The binder, a nanobody, covers a surface of a beta/gamma crystallin formed by several strands, their neighboring loops and the C-terminal end of the chain shown.

Target sequence: MLRQIGLTWAAALLATMPLAAQDIMDGAAFDAHVTGRTITFRTDTTDVYGVERYMPGRRVMWSSVEGICQYGVWFESKGDICFRYDHDPEHKCWTIYDEPGGIRGVYTTSPPYTVIYEVPDADTPLICNDLSS

Starting binder: EVQLVESGGGLVQPGGSLRLSCAASGGTSSLYLVGWFRQAPGKEREFVAAIYTSDGRTAYADSVKGRFTISADNSKNTAYLQMNSLKPEDTAVYYCAKPDPPFGTDWGQGTLVTVSS

Here is the predicted structure of the unmutated complex.
Amino acid sequence: MLRQIGLTWAAALLATMPLAAQDIMDGAAFDAHVTGRTITFRTDTTDVYGVERYMPGRRVMWSSVEGICQYGVWFESKGDICFRYDHDPEHKCWTIYDEPGGIRGVYTTSPPYTVIYEVPDADTPLICNDLSS
Amino acid sequence: EVQLVESGGGLVQPGGSLRLSCAASGGTSSLYLVGWFRQAPGKEREFVAAIYTSDGRTAYADSVKGRFTISADNSKNTAYLQMNSLKPEDTAVYYCAKPDPPFGTDWGQGTLVTVSS
Repeated sequence: MLRQIGLTWAAALLATMPLAAQDIMDGAAFDAHVTGRTITFRTDTTDVYGVERYMPGRRVMWSSVEGICQYGVWFESKGDICFRYDHDPEHKCWTIYDEPGGIRGVYTTSPPYTVIYEVPDADTPLICNDLSS
Repeated sequence: EVQLVESGGGLVQPGGSLRLSCAASGGTSSLYLVGWFRQAPGKEREFVAAIYTSDGRTAYADSVKGRFTISADNSKNTAYLQMNSLKPEDTAVYYCAKPDPPFGTDWGQGTLVTVSS
């Protein structure tokens, strides 16, 4: 009985990487991650793309340049995390990925689809000058 | 993508006045939030003033409060910086800027202000 010559299934374990959709944060996961934090974001070419403070009630303060802040709120829409800033009628939507070391955001409102990354343990200050009328 | 063009810089004596303009063109229907910054030689760029163009709220650096006034004309997509009681310490290249996701911040090329006797 010939039992010793099995087909060597050398299954090369080409581990398929998980689909990116498995790492997408919904509103509840995003809220748990960001609320109470001030987070620095970078791109591949810019060490400080912007700084955002996340406050209770899904409120935010964003600055892409020191001294100027945009105030607004975030909300979940169609699997994205969207931002509405008080002075800007355009919603800014991002697909948010949960990754080791922090979140990654991909802009989805319109091209180009800018990619931003959380910078772990950053201490970049959020500097907003008081606005008055 | 927005393009910003500053103008109105020049040479002025201490105590003089200048008015800077920042005209926006291309890819956007209006300015929403615009700031002025300045950079003196060998120094970091510093905030000067900002305006929300929809409701007219403003902010100023302490060093310019009472001397500089930021304003906007939405029909022209233009922001202005009126600079009065100019001092030698105000000598710098003045830049206007606006937030423009996903592009980050849009900057003008700058206009030189020299305050010297």

Residues are numbered sequentially along each chain, not by an antibody scheme. All structures, and all judgments of whether a change raises, lowers or preserves binding, are computed rather than measured.

At the start, binder L33, F37, F47, A50 and P99 surround target I68. In CDR1, Y32 lies against target H87, D88 and P89. CDR2 runs along target N129 and L131 to S133, and CDR3 reaches target Y49, Y107 and P112.

Trial 1 introduces F103W in CDR3: predicted binding stays about level. Tryptophan rests against target P112 as phenylalanine does, so the larger ring finds no new partner, although binder L33 gains contact with target Q70. The starting binder remains the running best.

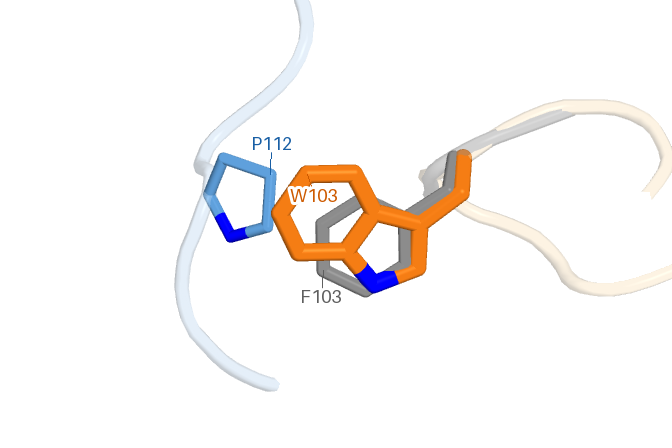
F103W beside target P112, with the old side chain in gray, the new one in orange and the target in blue. These views use one predicted model apiece and draw its polar contacts as dashes; the description keeps to bonds found in a majority of the models.

In trial 2, the interaction made by the S54L+P102W variant is predicted to roughly keep the strength of the running best. In CDR2, S54 grazes target H87, whereas L54 has no steady partner. In CDR3, W102 retains the backbone hydrogen bond to target Y49, trades target Y107 for F41, W62, F83, Y85, W94 and I116, and hydrogen-bonds to Y85. Binder P99 and F103 lose target Q70 and P112, respectively, which may offset the added packing. Neither substitution is kept.

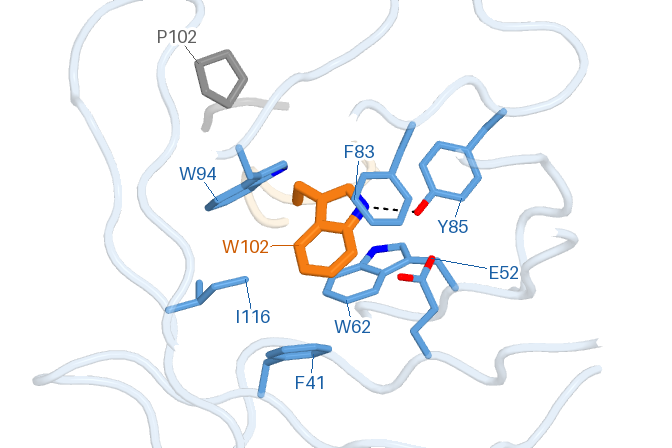
P102W, with the old binder laid onto the new pose, among target F41, E52, W62, F83, Y85, W94 and I116.

Applied in trial 3, Y32G+D55P is predicted to benefit binding. Glycine gives up the tyrosine's contacts with target H87, D88 and P89, while in CDR2 an unengaged aspartate becomes a proline resting on H87. CDR3 also shifts: D100 forms a salt bridge with target K92, P101 meets target W62, and P102 leaves target Y49 and Y107. This trial does not separate the two substitutions, and both are carried forward.

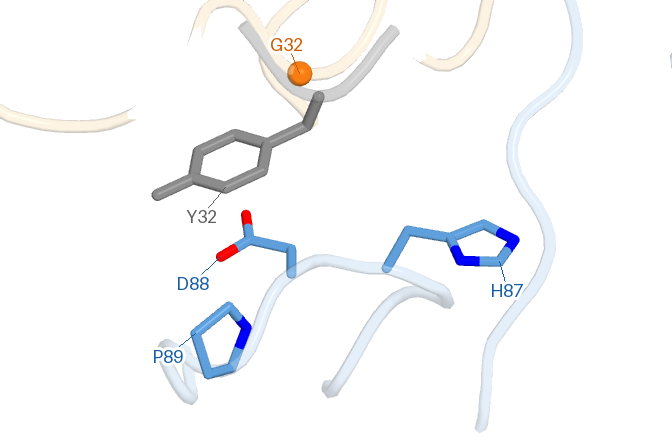
Y32G beside target H87, D88 and P89.

Trial 4 models R57S+P99I+P101Y+P102R, which appears to enhance predicted binding. Binder position 57 exchanges packing against target S132 for a hydrogen bond to H87, and I99 adds target V65 to its contact with I68. Y101 takes over the target patch of W62, Y85, K92 and W94 from P102, hydrogen-bonding to W94 and, through its backbone, to Y49. R102 instead lies along target Y107 and hydrogen-bonds to S110 and the backbones of S110 and P112. Binder D100 loses its salt bridge but also escapes the like charge of target D88. An aromatic ring among aromatics and a long donor beside backbone carbonyls plausibly help, though no substitution is isolated. All four are kept.

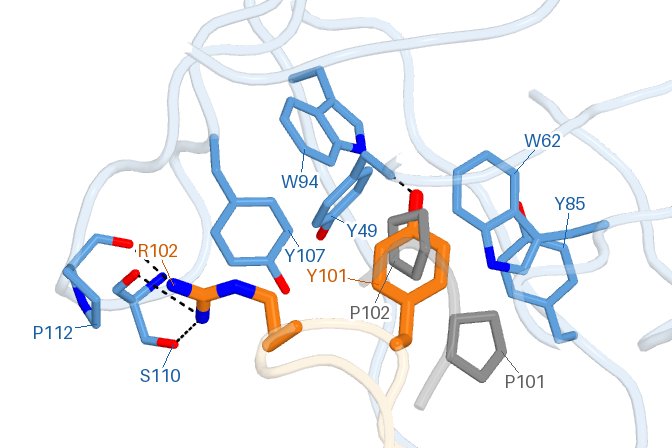
P101Y+P102R with target Y49, W62, Y85, W94, Y107, S110 and P112.

For the I99Y variant of trial 5, computed affinity declines sharply. Isoleucine sits against target V65 and I68; tyrosine leaves them for W62, S64 and Q70, hydrogen-bonding to W62. Binder R102 meanwhile loses its bonds to the backbones of target S110 and P112. The bulky ring probably disturbs the seating of CDR3 as well as forfeiting an aliphatic contact. I99 stays.

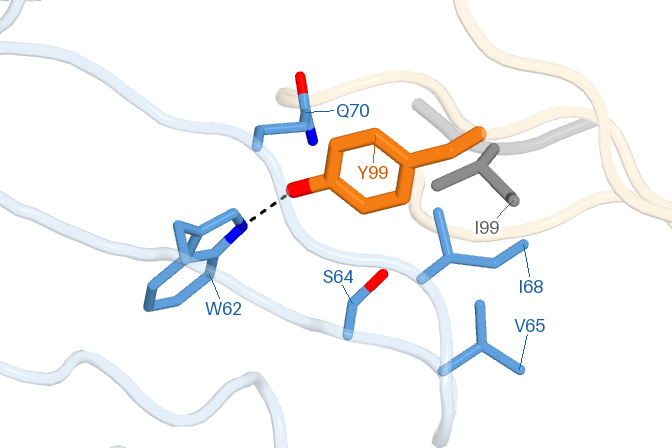
I99Y with target W62, S64, V65, I68 and Q70.

In trial 6, the G35T variant is predicted to bind much worse. G35, in CDR1, only brushes target I68. The variant cannot be placed reliably on the target, so its contacts are unknown, but a branched side chain may crowd the space that receives I68. Glycine is retained.

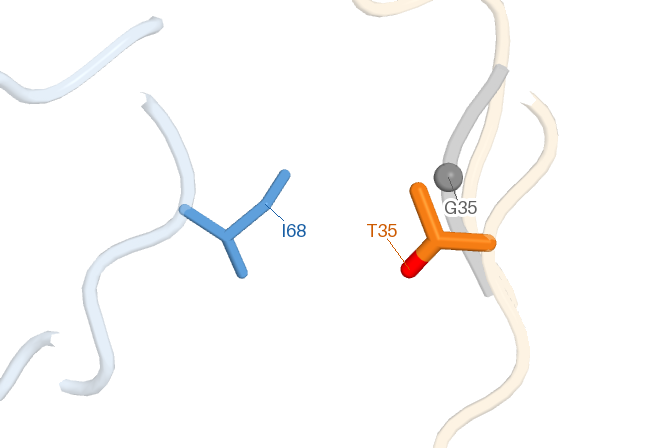
G35T beside target I68.

Trial 7 introduces S54Q: predicted binding is essentially unchanged. Serine and glutamine alike make only glancing contact with target H87, suggesting that this CDR2 side chain is peripheral. The substitution is not kept.

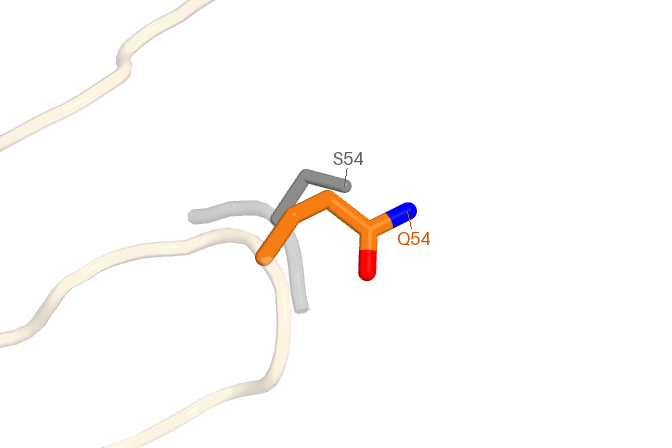
S54Q, with no target residue close enough to be drawn.

In trial 8, the interaction made by the F103W variant is predicted to gain strength over the running best. Either ring lies against target P112, so the contacts do not explain the gain. The same substitution is neutral in trial 1; the since remodeled CDR3 may present the broader indole to the proline more favorably. W103 is carried forward.

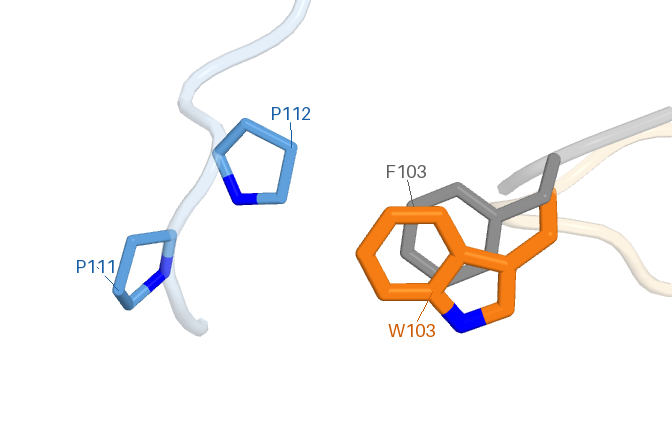
F103W beside target P111 and P112.

Applied in trial 9, P55D is predicted to be highly detrimental to binding. Aspartate preserves the proline's contact with target H87 and adds a hydrogen bond to it, and binder S54 bonds to the H87 backbone. These contacts do not account for the loss. Proline may stiffen the CDR2 turn, or stripping water from a carboxylate may cost more than the new bonds return. P55 stays.

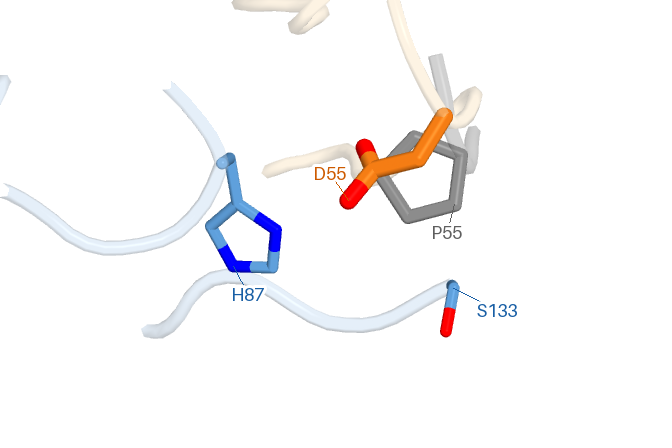
P55D with target H87 and S133.

Trial 10 models L33A+T58F, which appears to impair predicted binding severely. In the running best, binder L33 contacts target I68 and Q70, and binder T58 pairs backbone to backbone with target S132. The variant yields no trustworthy arrangement. Alanine could leave a gap beside I68, and phenylalanine could disturb the backbone pairing, but neither effect is established. Both substitutions are discarded.

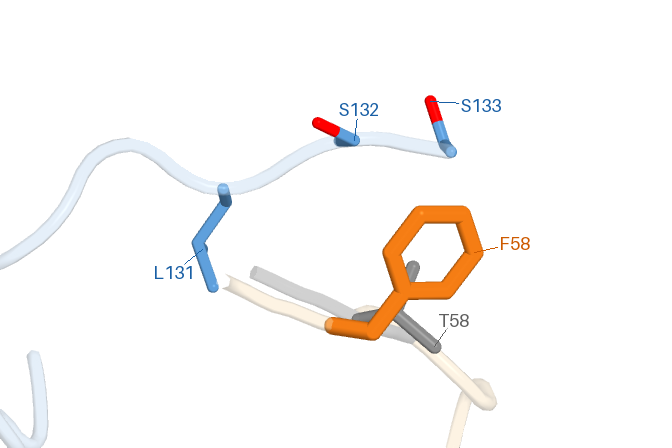
T58F beside target L131, S132 and S133.

For the P55S+S57R+Y101P+R102F variant of trial 11, computed affinity falls steeply. S55 largely withdraws from target H87, while R57, replacing a now loosely engaged serine, hydrogen-bonds to H87 and the L131 backbone. P101 contacts target Q70 and Y85, and F102 covers Y85, K92, W94 and Y107, but neither side chain can restore the hydrogen bonds to W94, S110 and P112. Binder F47, A50 and A59 also lose target G67, I68 and N129, respectively. Any of these losses could contribute, and the running best stands.

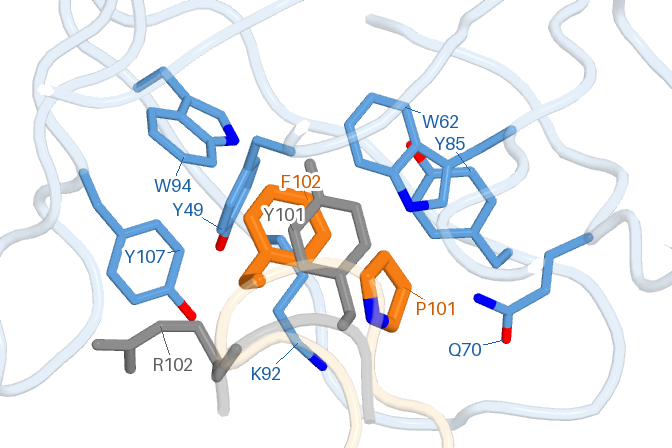
Y101P+R102F with target Y49, W62, Q70, Y85, K92, W94 and Y107.

In trial 12, the L33V+S54D+S57N+R102Y variant is expected to bind far more weakly. The shorter V33 scarcely reaches target I68 and Q70, and binder positions 54 and 57 remain marginal. Y102 abandons the arginine's bonds to target S110 and P112 and enters the aromatic patch, hydrogen-bonding to Y85 and W94. Binder Y101 loses its own bonds to target Y49 and W94, suggesting that the two tyrosines compete for one site, though thinner packing at position 33 may matter as much. None of the substitutions is kept.

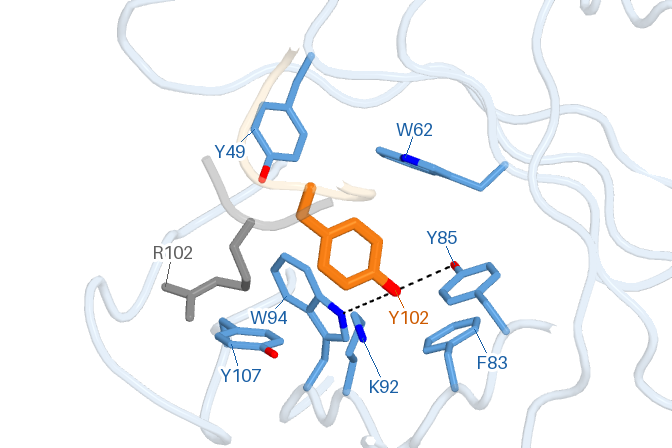
R102Y with target Y49, W62, F83, Y85, K92, W94 and Y107.

Trial 13 introduces G32Y+P55D+Y101P+R102P: predicted binding drops greatly. Unlike glycine, Y32 reaches the target, touching D88 and hydrogen-bonding to Q70, and D55 again bonds to target H87. The prolines cover target W62, Q70, Y85, K92 and Y107 but lack the side-chain donors that engage W94, S110 and P112. Because P55D alone causes a large predicted loss, the share due to CDR3 is uncertain. The running best is unchanged.

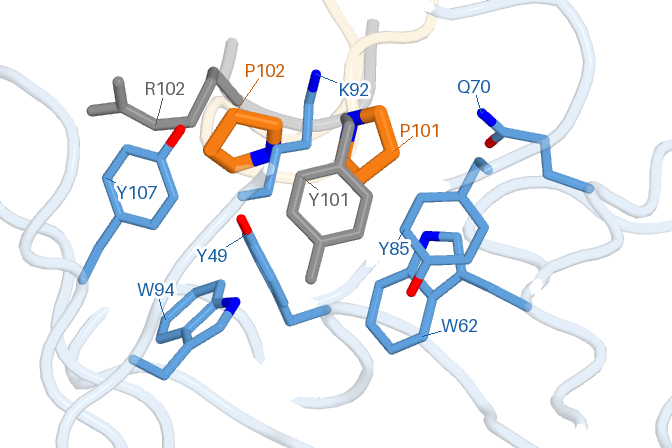
Y101P+R102P with target Y49, W62, Q70, Y85, K92, W94 and Y107.

In trial 14, the interaction made by the G32F variant is modeled as stronger than that of the running best. Where glycine has no lasting contact, phenylalanine lies against target H87 and D88. The ring probably helps by covering this loop alongside binder Y52 and P55, recovering part of the surface given up in trial 3. F32 is carried forward.

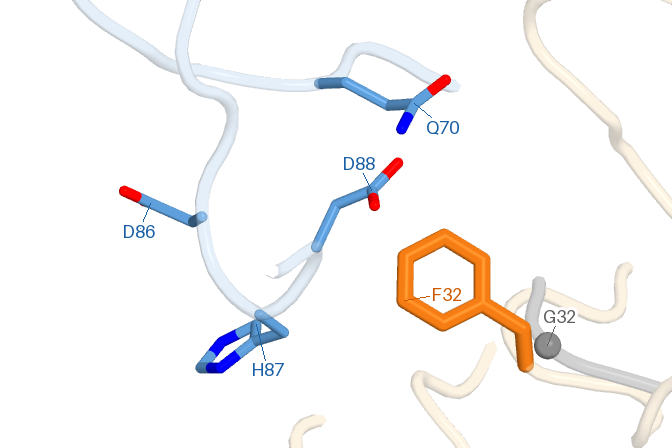
G32F with target Q70, D86, H87 and D88.

Applied in trial 15, Y101F is predicted to be detrimental to binding. Phenylalanine keeps the packing against target W62, Y85, K92 and W94 and the backbone bond to Y49. Without the hydroxyl, however, the hydrogen bond to W94 disappears, and binder R102 loses a bond to target T114. The hydroxyl thus seems to contribute directly and perhaps also to position the loop. Y101 stays.

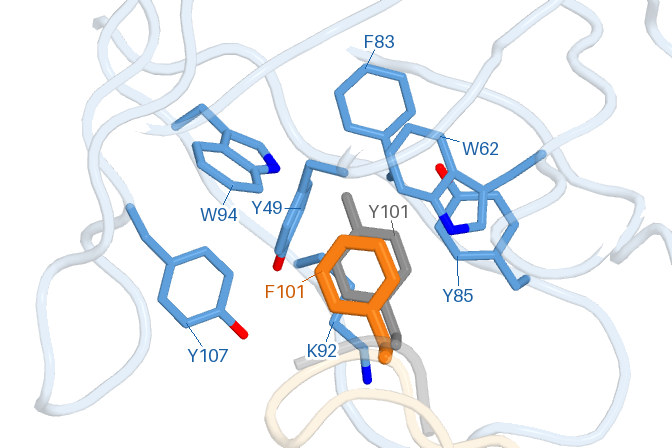
Y101F with target Y49, W62, F83, Y85, K92, W94 and Y107.

The best design overall is that of trial 14, which differs from the start by Y32F+D55P+R57S+P99I+P101Y+P102R+F103W. It is predicted to bind far better than the starting binder, and its interface is modeled with confidence.

Final binder: EVQLVESGGGLVQPGGSLRLSCAASGGTSSLFLVGWFRQAPGKEREFVAAIYTSPGSTAYADSVKGRFTISADNSKNTAYLQMNSLKPEDTAVYYCAKIDYRWGTDWGQGTLVTVSS

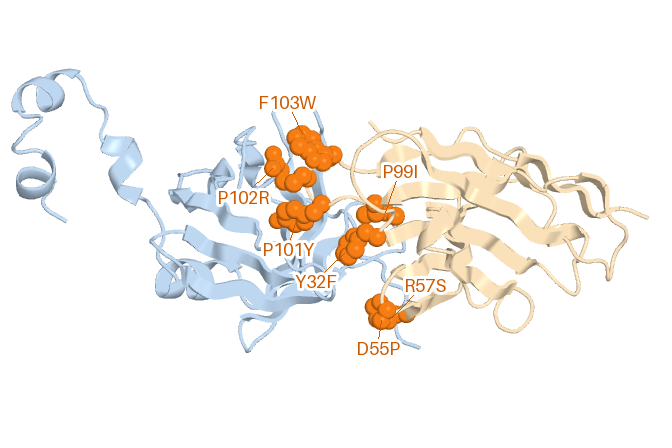
The whole final complex, with the target in pale blue, the binder in pale orange and the side chains that differ from the start as orange spheres.

Against this target, the predictions favor a close hydrophobic fit around target V65 and I68, supplied by binder L33, F37, F47, A50, I99 and W107, with glycine at position 35. In CDR3, they favor a tyrosine at 101 that packs among target W62, Y85, K92 and W94 and offers its hydroxyl to W94, and a tryptophan at 103 against target P112. Between them, arginine at 102 supplies hydrogen bonds to the target loop from S110 to T114, although its contribution is never isolated. Around target H87, they favor phenylalanine at binder position 32 and proline at 55, while the backbone of binder T58 remains paired with target S132.

The predictions disfavor threonine at binder position 35, aspartate at 55, tyrosine at 99 and loss of the hydroxyl at 101, as well as the tested combinations that shorten L33 or replace R102. Enlarging position 54 shows no benefit, and added hydrogen bonds or packing do not by themselves ensure stronger predicted binding.